# A minibinder for a Salmonella fimbrial chaperone

The target is a periplasmic fimbrial chaperone from Salmonella enterica, one of a family of proteins that escort pilus subunits to assembly.

Target sequence: MKIISFGVMAAVIFVSNSITPPVYASEQKLNLNTKSFSVKLGATRVIYHAGTVGATLSVNNPQNYPILVQSSVKAADKSSPAPFLVMPPLFRLEANQQSQLRIVRTGGDMPTDRETLQWVCVKAVPPENEPSDTQAKGATLDLNLSINVCDKLIFRRMP

Starting binder, 83 residues: QLSEEEVLRNGQRVEGEDEATFTVQPRLPPGGRPTVEVEFFDPDRYVEAEVPIDNDGNPEVRLKLTIKKKGNEFKLKVEELDN

The site centers on two target strands, Ser36 to Leu41 and Leu141 to Lys152. Binder strand 6 pairs with the first and binder strand 4 with the second. Every structure and binding outcome here is computed, and none is measured. Each variant is built on and compared with the reference, the best design so far.

## 1. Binder positions 45, 46, 50 and 74

Proline in place of Arg45, tryptophan in place of Tyr46, asparagine in place of Glu50 and tryptophan in place of Phe74 are together predicted to be tolerated. Salt bridges to target Asp151 and Lys123 disappear, as do backbone hydrogen bonds to target Val39, Ser146 and Cys150. The binder shifts, and new contacts with target Asn144 and Leu145 may compensate.

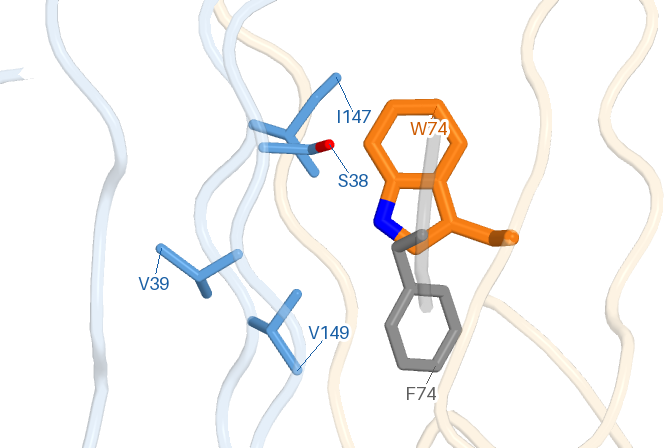
Tryptophan in place of Phe74 near target Ser38, Val39, Ile147 and Val149, with the old side chain gray, the new one orange and target residues blue. Throughout, dashed lines are the polar contacts of just the one model drawn; only those that persist from model to model count as bonds in the text.

## 2. Binder position 77

Serine in place of Lys77 is predicted to strengthen binding. The lysine rests against target Thr34, whereas serine only grazes target Lys35 and Ser36. The contacts do not explain the gain, though removing a positive charge near target Lys35 might help. This variant becomes the reference.

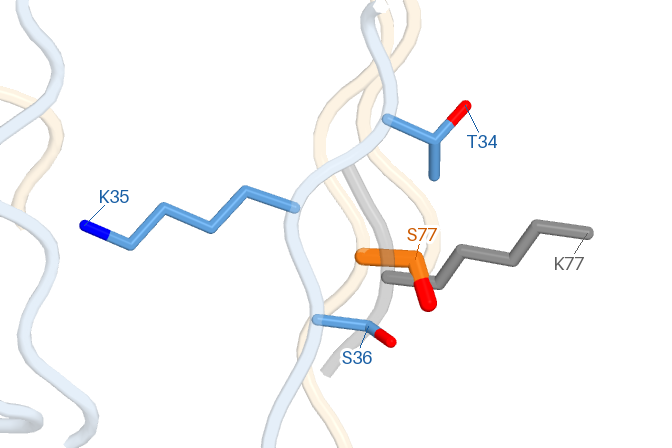
Serine in place of Lys77, beside target Thr34, Lys35 and Ser36.

## 3. Binder positions 52 and 53

With aspartate in place of Pro52 and methionine in place of Ile53, predicted binding is greatly reduced. Methionine still meets target Leu141, but aspartate loses the proline's packing on target Asn144, and the binder docks differently. Either mutation could be disturbing this end of strand 4.

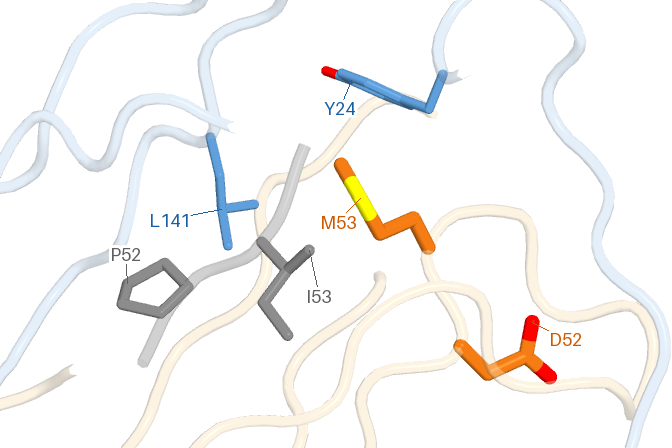
Aspartate in place of Pro52 and methionine in place of Ile53, with target Tyr24 and Leu141 and the old binder overlaid on the new pose.

## 4. Binder positions 33, 44, 45 and 74

Lysine in place of Arg33, asparagine in place of Asp44, glutamine in place of Arg45 and methionine in place of Phe74 leave predicted binding essentially unchanged. The neutral loop residues give up salt bridges to target Arg45 and Asp151, while in the shifted pose the new lysine pairs with target Glu128 and Asp142, a plausible trade. Methionine, also hydrophobic, keeps the phenylalanine's contacts with target Val39 and Val149.

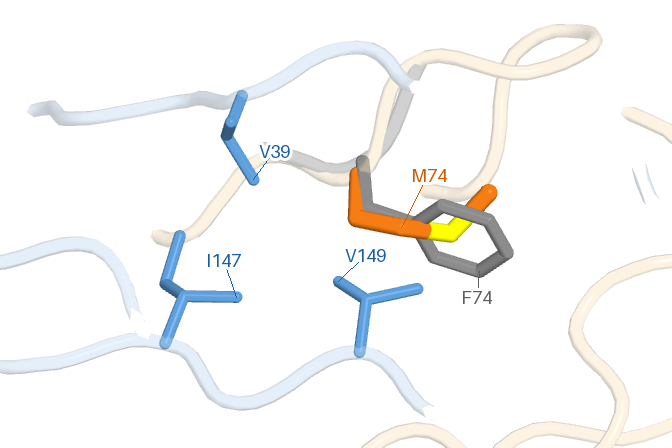
Methionine in place of Phe74, with target Val39, Ile147 and Val149.

## 5. Binder positions 50 and 55

Threonine in place of Glu50, with alanine in place of Asn55, is predicted to weaken binding. The salt bridge to target Lys123, the hydrogen bonds to target Ser146 and a light touch on target Leu141 vanish as the binder shifts. Variant 1 loses the same salt bridge without penalty, so that loss alone is an incomplete explanation.

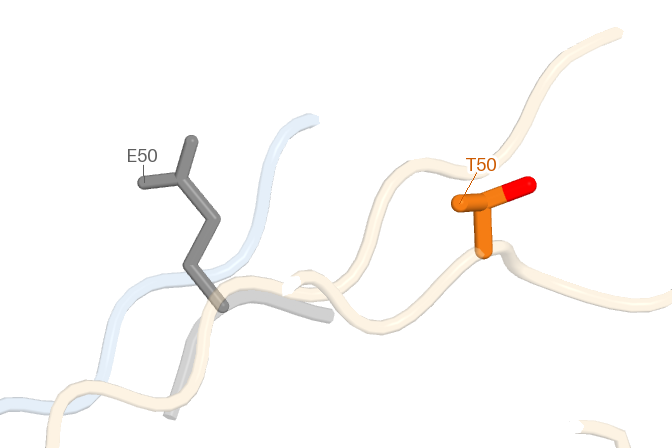
Threonine in place of Glu50, with the old binder overlaid on the new pose and no target residue near enough to draw.

## 6. Binder positions 75 and 76

Asparagine in place of Lys75 and tyrosine in place of Leu76 are predicted to be severely damaging as a pair. Tyrosine retains the leucine's packing on target Leu145 and Ile147 and reaches the Leu145 backbone, but loses the backbone hydrogen bond to target Phe37. Asparagine only brushes target Ser38, where lysine packed. The bulky ring may pry the paired strands apart, although neither mutation is tested alone.

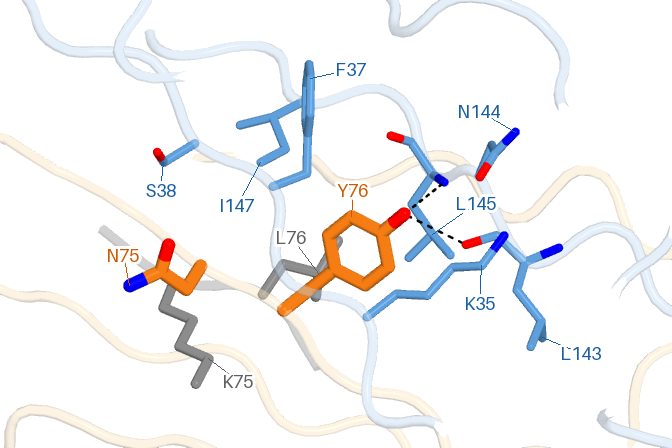
Asparagine in place of Lys75 and tyrosine in place of Leu76 near target Phe37, Ser38, Leu145 and Ile147, with the old binder overlaid on the new pose.

## 7. Binder position 46

Histidine in place of Tyr46 is predicted to be tolerated. The tyrosine packs against target Lys78, Trp119 and Cys150, while the smaller ring finds no lasting partner. The binder shifts, releasing target Lys152 and bringing its residues 33 to 35 against target Asp142 to Asn144, which may offset the loss.

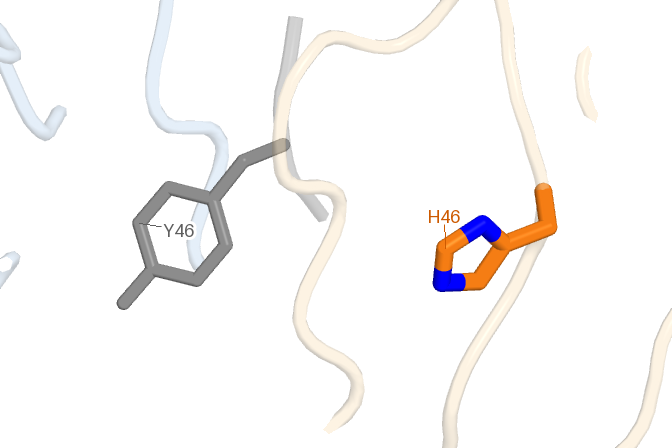
Histidine in place of Tyr46, with the old binder overlaid on the new pose and no target residue in drawing range.

## 8. Binder position 41

Predicted binding is reduced by tyrosine in place of Phe41. This loop residue only skims target Lys78, and tyrosine makes no persistent contact. So small a change at the interface does not account for the result.

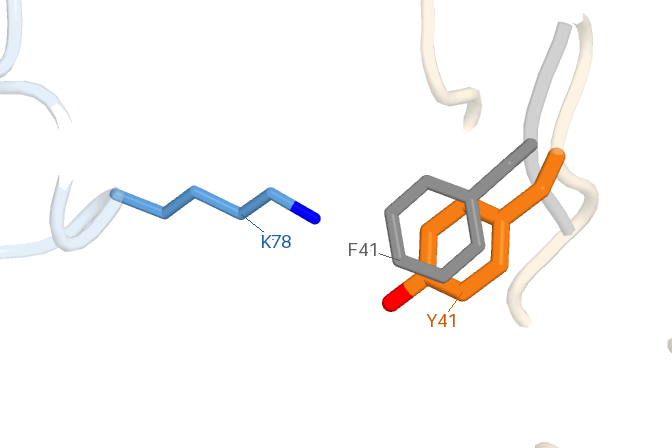
Tyrosine in place of Phe41 near target Lys78, with the old binder overlaid on the new pose.

## 9. Binder position 73

Leucine in place of Glu73 is predicted to weaken binding sharply. Leucine still lies against target Ser38 and Lys40, but cannot hydrogen-bond to the serine and no longer reaches target Pro62. The binder also shifts, much as in variant 7. A long acidic side chain probably suits this polar, positively charged patch better than a hydrocarbon.

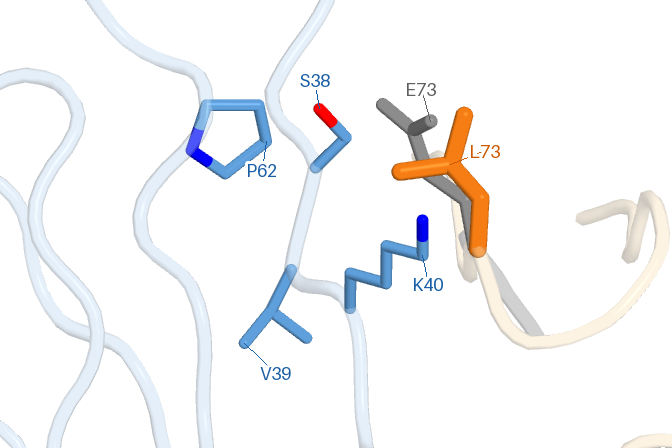
Leucine in place of Glu73, with target Ser38, Val39, Lys40 and Pro62.

## 10. Binder positions 43, 46, 50 and 52

Aspartate in place of Pro43, histidine in place of Tyr46, threonine in place of Glu50 and valine in place of Pro52 leave predicted binding about level. The hydrogen bond to target Lys152 and the salt bridge to target Lys123 go. Despite a shift, however, histidine, threonine and valine form backbone hydrogen bonds with target Cys150, Ser146 and Asn144, respectively. Intact strand pairing may explain why threonine is accommodated here, unlike in variant 5.

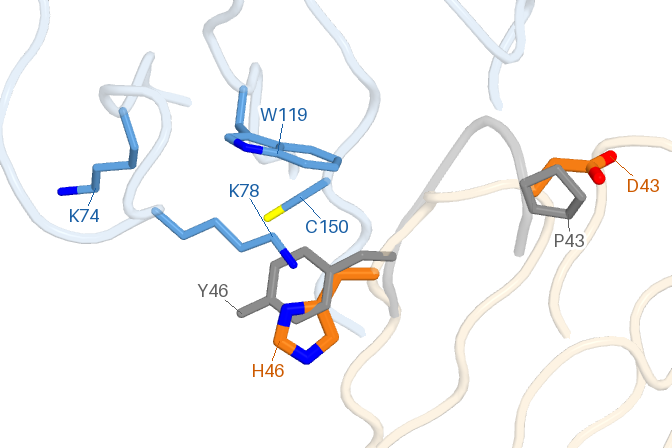
Aspartate in place of Pro43 and histidine in place of Tyr46, with target Lys74, Lys78, Trp119 and Cys150.

## 11. Binder positions 44, 52, 72 and 80

Tyrosine in place of Asp44, leucine in place of Pro52, tryptophan in place of Asn72 and asparagine in place of Glu80 are jointly predicted to be damaging. The binder adopts another pose, and every mutated position disengages. Backbone hydrogen bonds to target Asn33, Leu41 and Lys152 are lost, along with the salt bridge to target Arg45. No single mutation can be blamed.

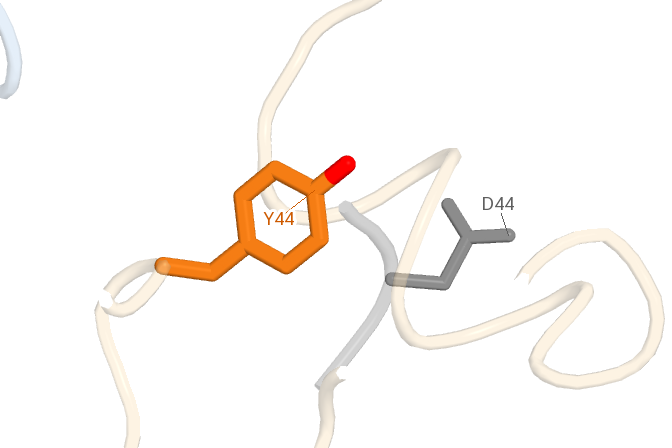
Tyrosine in place of Asp44, with the old binder overlaid on the new pose and no target residue close enough to show.

## 12. Binder positions 33, 50, 73 and 80

With alanine in place of Arg33, glutamine in place of Glu50, aspartate in place of Glu73 and methionine in place of Glu80, predicted binding is reduced. Glutamine loses target Lys123 and Ser146, and the shorter aspartate keeps only target Lys40. Methionine gives up the backbone hydrogen bond to target Asn33, and those to target Val39 and Leu41 also break. Both binder strands appear to loosen.

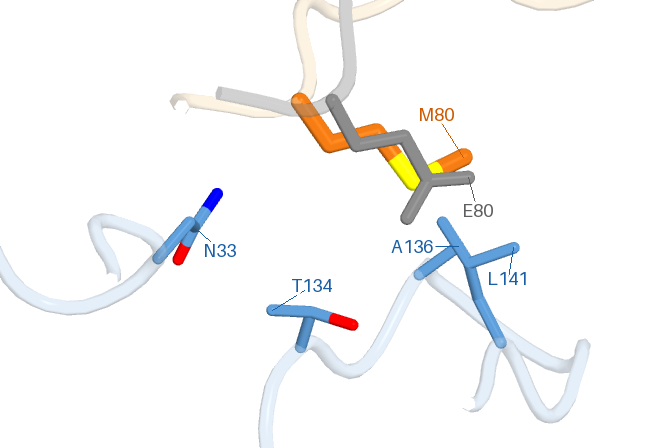
Methionine in place of Glu80, with target Asn33, Thr134, Ala136 and Leu141.

## 13. Binder position 79

Tyrosine in place of Glu79 is predicted to be tolerated. Both side chains make only glancing contact with target Asn33 and Thr34, suggesting a peripheral position. The binder shifts, again exchanging contact with target Lys152 for contacts with target Asp142 and Asn144.

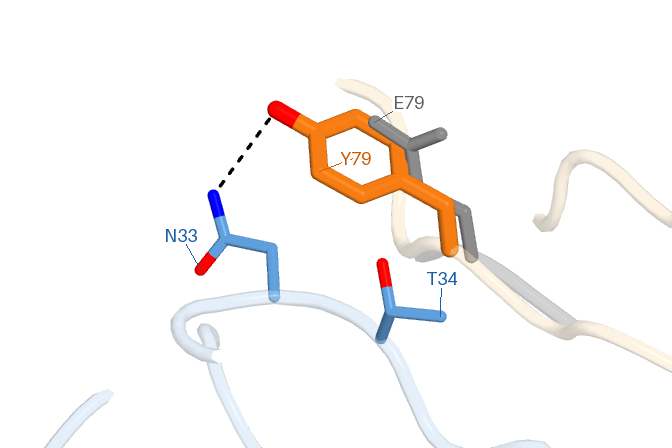
Tyrosine in place of Glu79, beside target Asn33 and Thr34.

## 14. Binder positions 50, 58, 59 and 74

Isoleucine in place of Glu50, aspartate in place of Asn58, glutamate in place of Pro59 and tyrosine in place of Phe74 are together predicted to be advantageous. Isoleucine, a good strand former, trades the salt bridge for packing on target Lys123 and keeps the backbone hydrogen bond to target Ser146. Tyrosine still packs on target Val149, though without the backbone bond to target Val39. The acidic loop residues contribute only a faint contact with target Gln28. Credit belongs to the set, which becomes the reference.

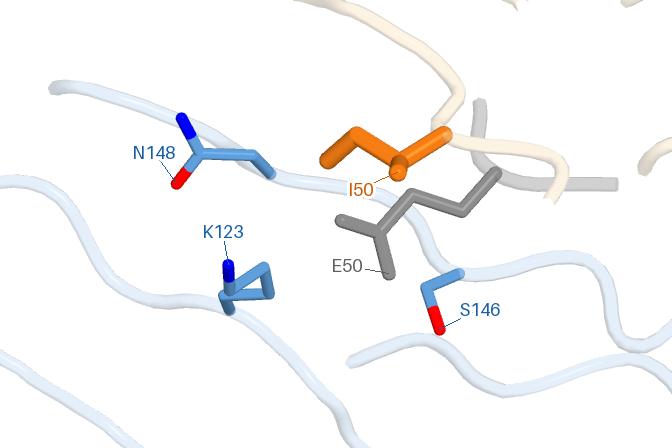
Isoleucine in place of Glu50 near target Lys123, Ser146 and Asn148, with the old binder overlaid on the new pose.

## 15. Binder positions 46 and 56

Predicted binding is improved by histidine in place of Tyr46 with asparagine in place of Asp56. Histidine preserves the tyrosine's contacts with target Lys78 and Cys150. Asparagine forms a backbone hydrogen bond with target Thr140, which aspartate only grazes. Extended strand pairing may explain the gain, but asparagine is never tested alone. Both mutations are carried forward.

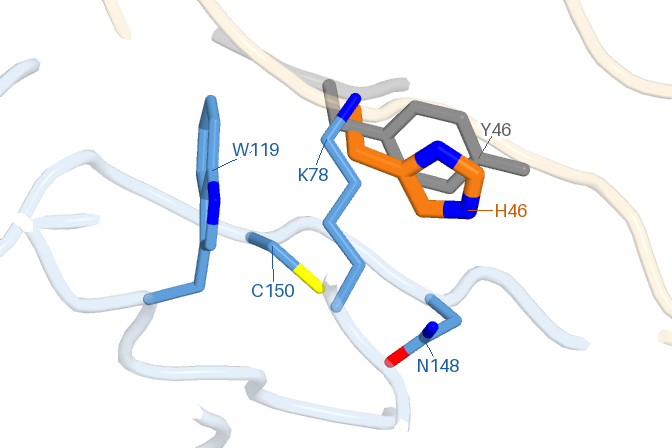
Histidine in place of Tyr46, with target Lys78, Trp119, Asn148 and Cys150.

## The resulting design

Variant 15 is the best overall, combining the mutations of variants 2, 14 and 15. Its interface is confidently modelled, and its predicted binding is greatly improved over the start.

Final binder: QLSEEEVLRNGQRVEGEDEATFTVQPRLPPGGRPTVEVEFFDPDRHVEAIVPIDNNGDEEVRLKLTIKKKGNEYKLSVEELDN

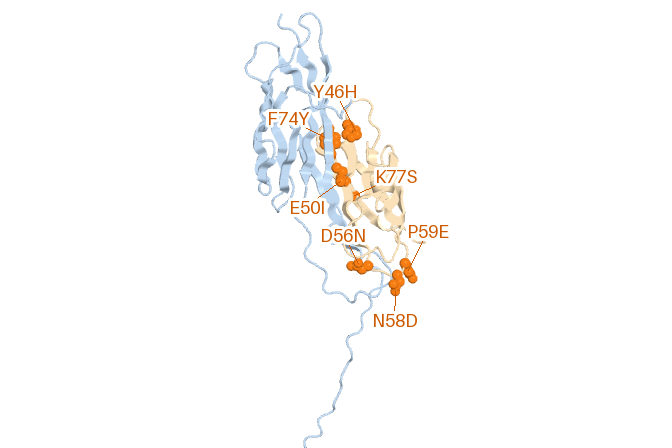
The final complex, with the target pale blue, the binder pale orange and side chains that differ from the start as orange spheres.

## What the target asks of a binder

The predictions favor backbone pairing along both target strands. Binder positions 46 to 56 follow the target from Cys150 to Thr140, and positions 72 to 78 follow it from Leu41 to Lys35. Hydrophobic side chains pack alongside: binder Val51, Leu76 and Val78 against target Leu145, and binder Ile53, Val61 and Leu63 against target Leu141.

Binder position 73 appears to need glutamate beside target Lys40, and serine is preferred to lysine at 77. Position 74 accepts an aromatic residue or methionine near target Val149, and 46 accepts tyrosine or histidine. Isoleucine serves at 50, where the salt bridge seems dispensable, and asparagine at 56.

The predictions disfavor leucine at binder position 73 and tyrosine at 41. They also warn against combining aspartate at 52 with methionine at 53, or asparagine at 75 with tyrosine at 76, pairs that both disrupt contacts along the paired strands.